Designing a nanobody against the HPr family phosphocarrier protein of Anaerofustis

The chemical problem at this site is that positive charge and hydrophobic surface sit side by side. An arginine and a lysine project from one helix, close to an exposed isoleucine, methionine and leucine on another. A binder has to make up for any water it displaces from the charged groups while also fitting the nonpolar ones. All structures and binding effects here are computed, and none has been checked by experiment.

The target sequence is: MIYSTTVKNETGIHARPAKVLVQEASKFVSDIKIKANDISVNCKSIMSVLALGATKGTNVEIDISGEDEKDAYNAIKYLFENNLNEPK

The starting nanobody is: DVQLVESGGGLVQPGGSLRLSCAYSGSTSSILIMDWYRQAPGKERELVAGIDSPLLGYADSTNYADSVKGRFTISRDSAKNTVYLQMNSLKPEDTAVYYCNAFTNIRGKPEDYWGQGTQVTVSS

Folding the sequences together gives this model.
Amino acid sequence: MIYSTTVKNETGIHARPAKVLVQEASKFVSDIKIKANDISVNCKSIMSVLALGATKGTNVEIDISGEDEKDAYNAIKYLFENNLNEPK
Amino acid sequence: DVQLVESGGGLVQPGGSLRLSCAYSGSTSSILIMDWYRQAPGKERELVAGIDSPLLGYADSTNYADSVKGRFTISRDSAKNTVYLQMNSLKPEDTAVYYCNAFTNIRGKPEDYWGQGTQVTVSS
């Protein structure tokens, strides 16, 4: 399953929103990759997510595959809809 | 491992100011986020203010609980390995033990480290 969105966080996916995303992704057994800036990385690794350099306005694709992919998709979609727990 | 030591707490009158310090040491390059929490008697520990580490080239980002916005300022002096919480216009409701927290990633393992806390009392 693929979720596509745009980073709306003013300072991008910096350490605090990255922590939120990685902690949620790590709850699932599915493989979760996040792609931005032509780079695809493990969404369960905070250092890899930070290395994306995903600034405000960056398009991201999250590729989710595995037993619990539907639950993972819904959880990650919800986080991005709530701006990774940052105020808009 | 990371060690955190808070200081600067004390007794102040309402409307007064204090500056808390959190000196960090050890595996300091592994620190991604530094937070101040507080816990009043009979209450749960709550996030007060946070600052992101500039690890991997991200600029510092700060956040605050609504109850302290405009009164408290978090800052960092990386040369001194110290995070500060400037607390202005203090209210009795700010009375709590204040804790410093560091969120780290050491060899792929995320960990939280806590200081021992410093007491802040706002009273007439």
């Amino acid at each position: 399953m693929i979720y596509s969105t745009t980073v709306k966080n003013e300072t991008g996916i910096h350490a605090r929103p990255a922590k939120v995303l990685v902690q949620e992704a790590s709850k699932f057994v599915s493989d979760i990759k996040i792609k931005a800036n032509d780079i695809s990385v493990n969404c369960k690794s905070i250092m890899s997510v930070l290395a994306l350099g995903a600034t405000k306005g960056t398009n991201v694709e999250i590729d989710i595959s595995g037993e619990d992919e539907k639950d993972a998709y819904n959880a990650i979609k919800y986080l991005f809809e709530n701006n990774l727990n940052e105020p808009k | 491992d990371v060690q955190l030591v808070e200081s600067g707490g004390g007794l102040v009158q309402p409307g007064g100011s204090l500056r808390l310090s959190c000196a960090y040491s050890g595996s300091t390059s592994s620190i991604l986020i530094m937070d101040w929490y507080r816990q009043a008697p009979g209450k749960e520990r709550e996030l007060v203010a946070g600052i992101d580490s500039p690890l991997l080239g991200y600029a510092d980002s700060t956040n605050y609980a609504d109850s302290v916005k405009g009164r408290f300022t978090i800052s960092r002096d990386s040369a001194k390995n110290t995070v500060y919480l400037q607390m202005n216009s203090l209210k009795p409701e700010d009375t709590a033990v204040y804790y410093c927290n560091a969120f780290t990633n050491i060899r792929g393992k995320p960990e939280d480290y806590w200081g021992q806390g410093t007491q802040v009392t706002v009273s007439s």

Numbering runs sequentially along each chain and follows no antibody scheme. Each round alters the current lead, initially the starting nanobody, and is judged against it. Substituted residues always belong to the binder.

Round 1 puts phenylalanine in place of Ile51 and threonine in place of Tyr58. These CDR2 residues only graze the target's Arg16 and Thr11, respectively. The result is a large predicted loss, with no reliable binding pose. Such faint contacts do little to explain it, though either side chain could help shape the loop.

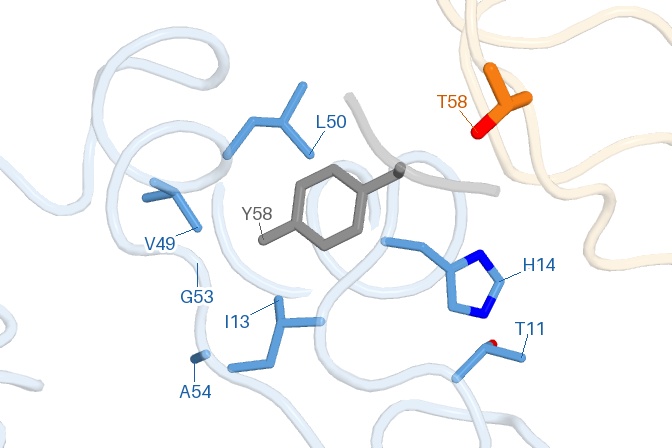
Threonine in place of Tyr58, laid onto the earlier pose near target Thr11, His14 and Leu50, with the old side chain gray, the new one orange and the target blue. Each close-up shows one of several predicted models, with close polar atoms joined by dashes; the text follows the consensus of the predictions, so the two can differ.

Round 2 tries glutamate in place of Ile33, aspartate in place of Gly50 and asparagine in place of Asp52. Ile33, in CDR1, lies against target Ala15, Arg16 and Lys19. In CDR2, Gly50 skims Arg16, while Asp52 forms a salt bridge with it and hydrogen bonds to His14 and the backbone of Ala15 and Arg16. Predicted affinity decreases sharply, and no convincing complex emerges. Removing an established charge pair while crowding new acids nearby may be responsible.

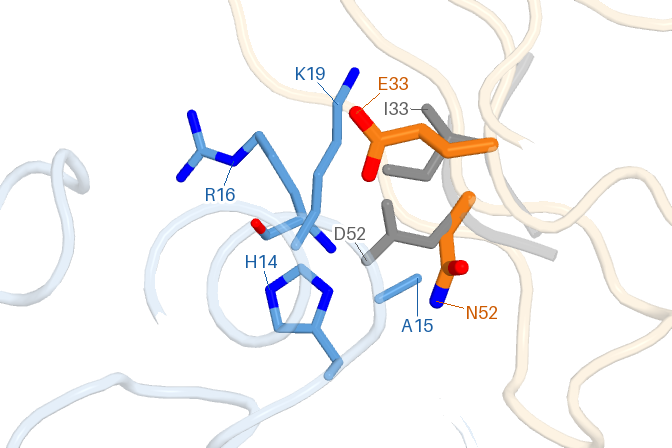
Glutamate in place of Ile33 and asparagine in place of Asp52, with target His14, Ala15, Arg16 and Lys19.

Round 3 places tyrosine at both Leu32 and Asp35 in CDR1. The leucine rests on target Ile46 and Met47, and the aspartate makes a second salt bridge to Arg16. The pair is predicted to be severely damaging, leaving the pose uncertain. Tyrosine cannot replace the acid's charge, and two rings may be hard to accommodate.

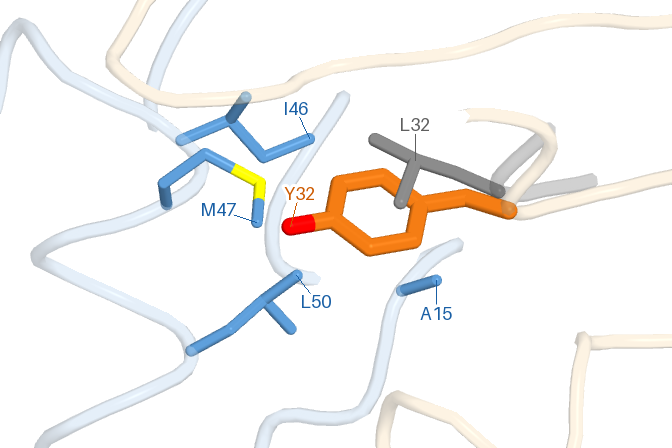
Tyrosine in place of Leu32, laid onto the earlier pose beside target Ile46, Met47 and Leu50.

Round 4 has valine in place of Leu32 and phenylalanine in place of Tyr58, trimming the residues that meet target Ile46 and Met47 and brush Thr11. This variant underperforms badly in silico and finds no dependable pose. Valine's shorter reach or the missing hydroxyl could matter, but the two cannot be separated.

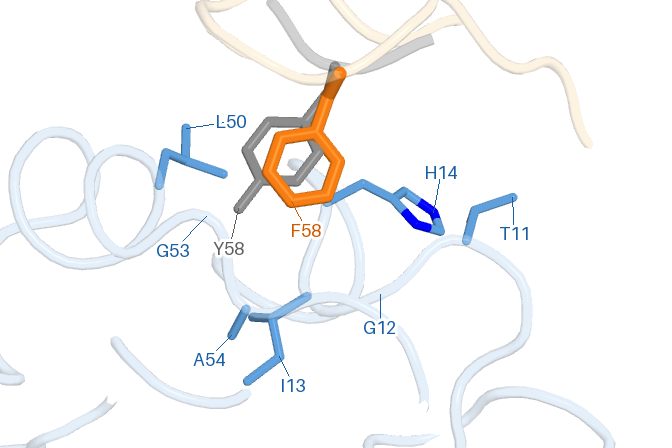
Phenylalanine in place of Tyr58, near target Thr11, His14 and Leu50.

Round 5 brings valine in place of Ile51, at the edge of target Arg16, and arginine in place of Leu56, a CDR2 residue with no consistent target contact. The modelled interface improves, and both substitutions are carried forward. Val51 still only grazes Arg16 and Arg56 finds no stable partner, but the binder's framework residue Asn63 gains a hydrogen bond to Arg16. Any benefit therefore looks indirect.

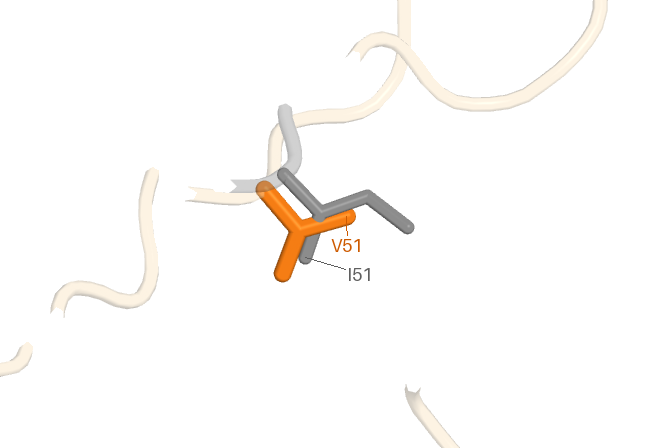
Valine in place of Ile51, with no target residue close enough to draw.

Round 6 combines methionine in place of Ile33, isoleucine in place of Arg56 and glutamine in place of Asn105. Ile33 covers target Ala15, Arg16 and Lys19, Arg56 has no regular partner, and Asn105 in CDR3 leans on Ile46 and Met47. There is a predicted gain, making this the current lead.

The pose shifts. Met33 keeps the same three neighbors, Ile56 settles onto target Met47 and Leu50, and Gln105 touches Ile46 while hydrogen bonding to the backbone of Lys44 and Ile46. The binder also gains hydrogen bonds from the Val51 backbone to Arg16 and from Asn101 to Lys19, and its Phe103 reaches Gln23. In exchange, its Leu32 withdraws from Ile46 and Met47, and its Asp52 loses the bond to His14. Isoleucine plausibly suits the nonpolar patch and glutamine's extra carbon may bring the backbone within reach, although no substitution can be credited alone.

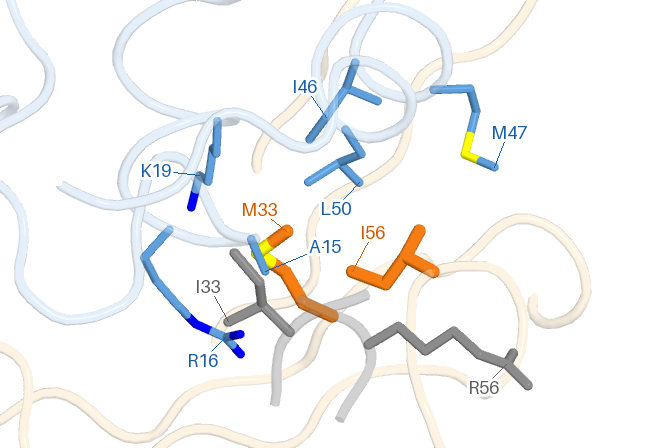
Methionine in place of Ile33 and isoleucine in place of Arg56, with target Ala15, Arg16, Lys19, Met47 and Leu50.

Round 7 puts tyrosine in place of both Phe103 and Asp112 in CDR3. Phe103 sits against target Lys19, Gln23 and Ile46, while Asp112 forms a salt bridge with Lys19 and a hydrogen bond with Gln23. A large predicted loss follows, without a trustworthy pose. The lysine loses its counter-charge, and the hydroxyl added at 103 may fit poorly.

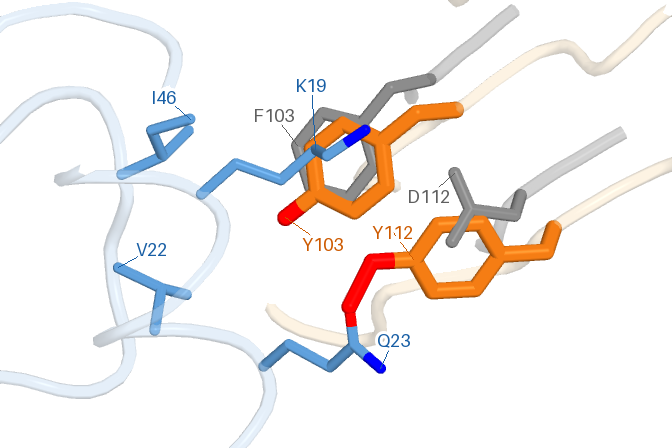
Tyrosines in place of Phe103 and Asp112, beside target Lys19, Gln23 and Ile46.

Round 8 uses valine in place of Asp52, glutamine in place of Phe103 and tyrosine in place of Gln105. The originals supply a salt bridge to target Arg16, ring contact with Lys19, Gln23 and Ile46, and bonds to the Lys44 and Ile46 backbone. The design falls far behind in silico, with no well-defined complex. Changing the chemistry at three anchoring points probably leaves too little to hold it.

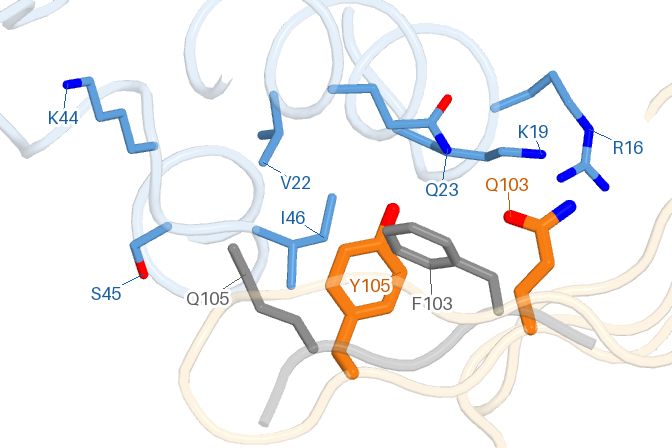
Tyrosine in place of Gln105 and glutamine in place of Phe103, with target Lys19, Gln23, Lys44 and Ile46.

Round 9 lengthens the partner of target Arg16, with glutamate in place of Asp52, and enlarges the ring on Lys19, Gln23 and Ile46, with tryptophan in place of Phe103. The modelled interface deteriorates greatly. Glu52 lies against Ala15 without forming the salt bridge. Trp103 keeps its neighbors and adds a hydrogen bond to Gln23, but the binder loses the bonds from Val51 to Arg16 and Asn101 to Lys19, plus Gln105's packing against Ile46. Charge alone seems insufficient when the geometry changes.

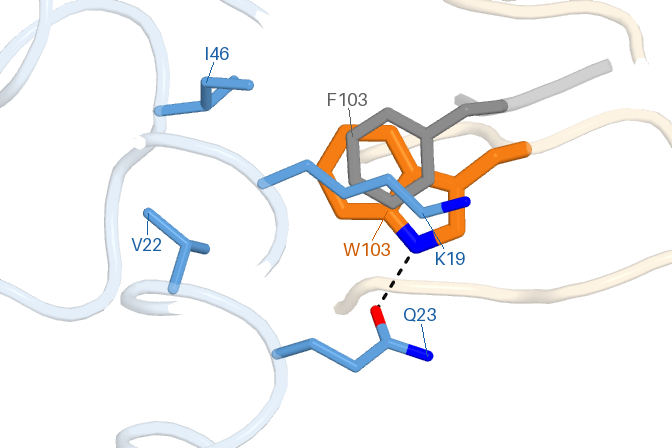
Tryptophan in place of Phe103, among target Lys19, Val22, Gln23 and Ile46.

Round 10 tests isoleucine in place of both Leu32 and Val51, with tyrosine in place of Phe103. Leu32 now just brushes target Ile46, Val51 bonds to Arg16 through its backbone, and Phe103 spans Lys19, Gln23 and Ile46. Predicted affinity decreases steeply, and the pose is unresolved. Tyr103 is shared with round 7, which casts suspicion on its hydroxyl without isolating it.

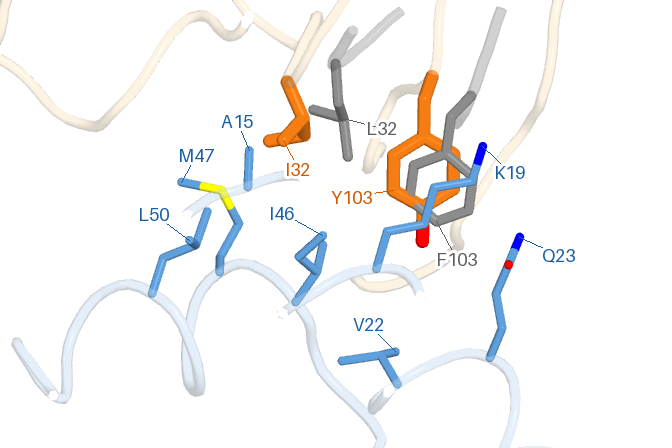
Tyrosine in place of Phe103 and isoleucine in place of Leu32, with target Lys19, Gln23, Ile46 and Met47.

Round 11 has leucine in place of Ile56, which covers target Met47 and Leu50, and asparagine in place of Gln105, which bonds to the Lys44 and Ile46 backbone. Restoring these starting residues is predicted to be highly damaging. Leu56 only skims Ala15 and Leu50, and Asn105 touches Ile46 without the hydrogen bonds. The binder's Leu32 returns to Ile46 and Met47, but its Pro110 leaves Gln23 and Ser26. Branching and a single carbon of reach appear to matter, at least together.

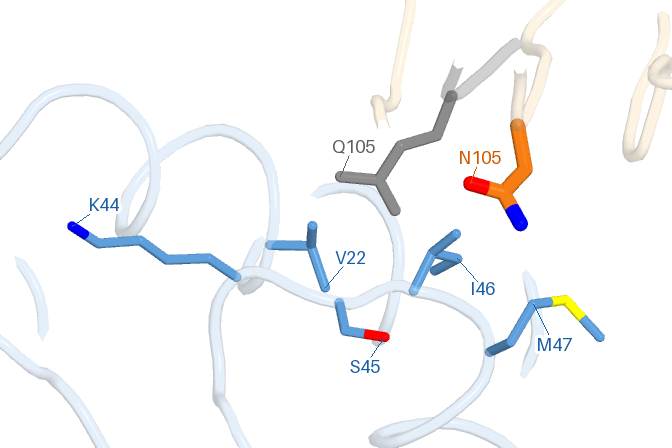
Asparagine in place of Gln105, beside target Lys44, Ser45, Ile46 and Met47.

Round 12 replaces both acids paired with target Arg16, using tyrosine in place of Asp35 and glutamine in place of Asp52. The predicted loss is large, and no credible pose remains. Both replacements can hydrogen bond, but neither offers the negative charge that the arginine probably needs.

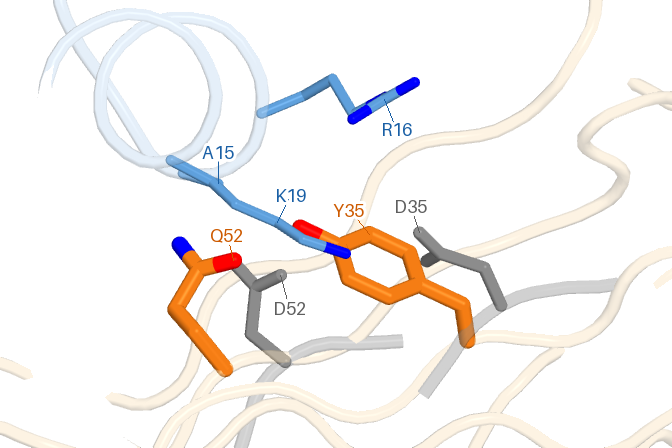
Tyrosine in place of Asp35 and glutamine in place of Asp52, with target Ala15, Arg16 and Lys19.

Round 13 introduces histidine in place of Gly50, asparagine in place of Gln105 and serine in place of Asp112. The glycine borders target Arg16, the glutamine holds the Lys44 and Ile46 backbone, and the aspartate engages Lys19 and Gln23. The trio underperforms by a wide margin in silico, with no settled pose. Crowding at 50, reduced reach at 105 and lost charge at 112 are all candidates.

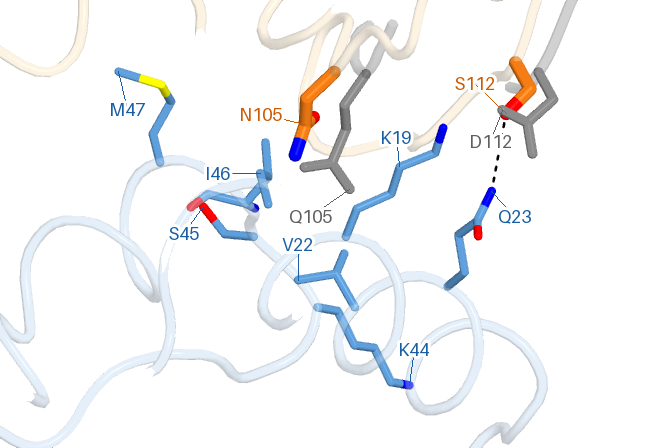
Asparagine in place of Gln105 and serine in place of Asp112, near target Lys19, Gln23, Lys44 and Ile46.

Round 14 puts tryptophan in place of Met33, aspartate in place of Gly108 and glutamine in place of Asp112. Met33 covers target Ala15, Arg16 and Lys19, Gly108 in CDR3 grazes Lys44, and Asp112 pairs with Lys19 and Gln23. The modelled interface deteriorates severely, and the binder moves. Trp33 lands on Lys19, Gln23 and Ile46, Asp108 bonds to Ser45, and Gln112 hardly reaches Gln23. The binder's Asp35 and Asp52 now pair with Lys19, while Arg16 loses its links to Asp35 and Val51, and Met47 loses Ile56. The new contacts apparently cannot repay those abandoned.

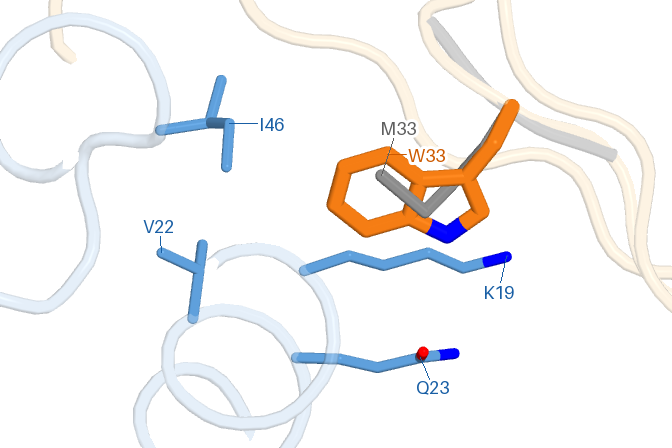
Tryptophan in place of Met33, with the old binder laid onto the new pose beside target Lys19, Gln23 and Ile46.

Round 15 tries tyrosine in place of Met34, a CDR1 residue on the fringe of target Arg16, and tryptophan in place of Phe103, against Lys19, Gln23 and Ile46. Predicted affinity decreases. Tyr34 stays peripheral and Trp103 again bonds to Gln23, but the binder's Ile56 slips off Met47. As in round 9, Asn101 loses Lys19 and Gln105 stops packing against Ile46, suggesting that the larger ring displaces its neighbors.

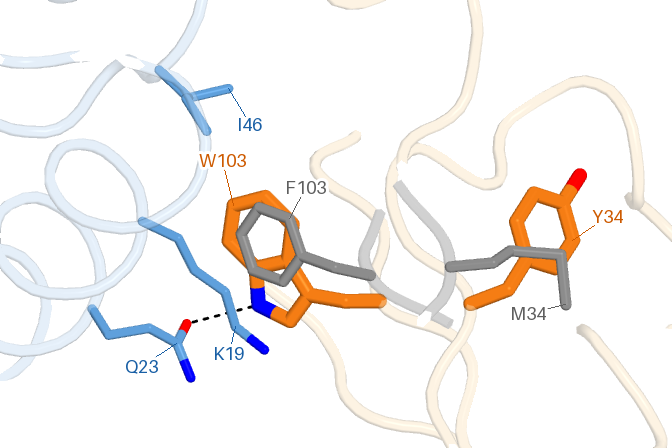
Tryptophan in place of Phe103 and tyrosine in place of Met34, with target Lys19, Gln23 and Ile46.

Round 16 has aspartate in place of Gly50, next to target Arg16, and arginine in place of Gln105, the partner of the Lys44 and Ile46 backbone. This is predicted to be very damaging and yields no reliable pose. Position 50 may lack room for a side chain, and arginine brings positive charge toward Lys44.

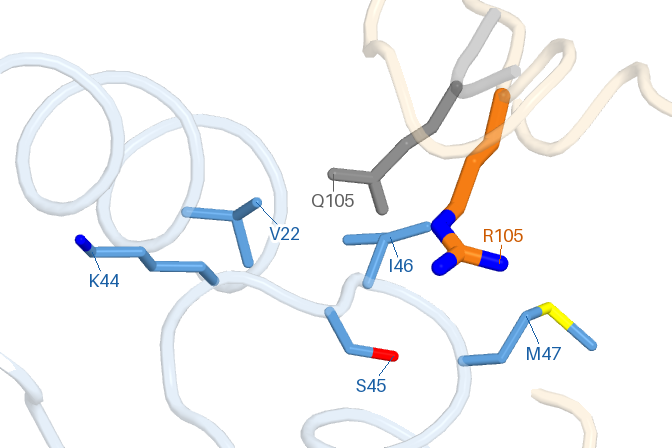
Arginine in place of Gln105, near target Lys44, Ser45, Ile46 and Met47.

Round 17 puts isoleucine in place of Val51, whose backbone bonds to target Arg16, and threonine in place of Glu111, a CDR3 residue without a lasting target contact. The pair is predicted to be advantageous and is kept. Ile51 retains the backbone bond and Thr111 has no steady partner, so their contacts do not explain the gain. It does suggest that valine was not essential, and that Ile51 alone is an unlikely cause of round 10's loss.

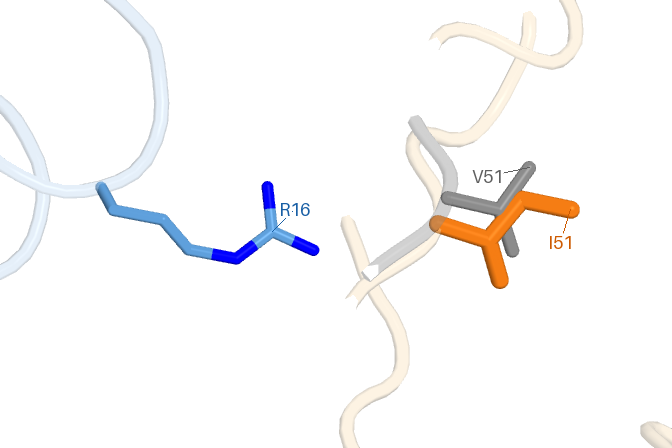
Isoleucine in place of Val51, beside target Arg16.

The round 17 design is the best overall, far outperforming the start in silico with a confidently modelled interface. Its net substitutions are Met33, Ile56, Gln105 and Thr111.

Its sequence is: DVQLVESGGGLVQPGGSLRLSCAYSGSTSSILMMDWYRQAPGKERELVAGIDSPLIGYADSTNYADSVKGRFTISRDSAKNTVYLQMNSLKPEDTAVYYCNAFTQIRGKPTDYWGQGTQVTVSS

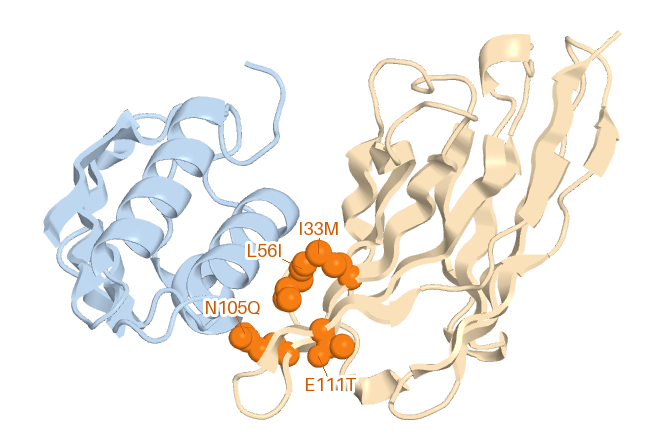
The final complex, with the target pale blue, the binder pale orange and side chains that differ from the start as orange spheres.

The predictions favor a binder that answers both of the target's charges with short acids: Asp35 and Asp52 for Arg16, and Asp112 for Lys19. The binder's backbone at 34 and 51 adds hydrogen bonds to Arg16, and its Asn101 adds one to Lys19. Around these, the models favor flexible, nonpolar Met33 over target Ala15, Arg16 and Lys19, and the plain ring of Phe103 against Lys19, Gln23 and Ile46. They also favor branched Ile56 on target Met47 and Leu50, an amide as long as Gln105 for the Lys44 and Ile46 backbone, and Pro110 against Gln23 and Ser26.

They argue against neutralizing those acids, lengthening Asp52, adding a side chain at Gly50, enlarging the ring at 103, or placing tryptophan at 33. Every round changes several residues, so these warnings describe combinations more securely than single positions. Across them, an extra hydrogen bond is not predicted to pay when it comes at the cost of the surrounding fit.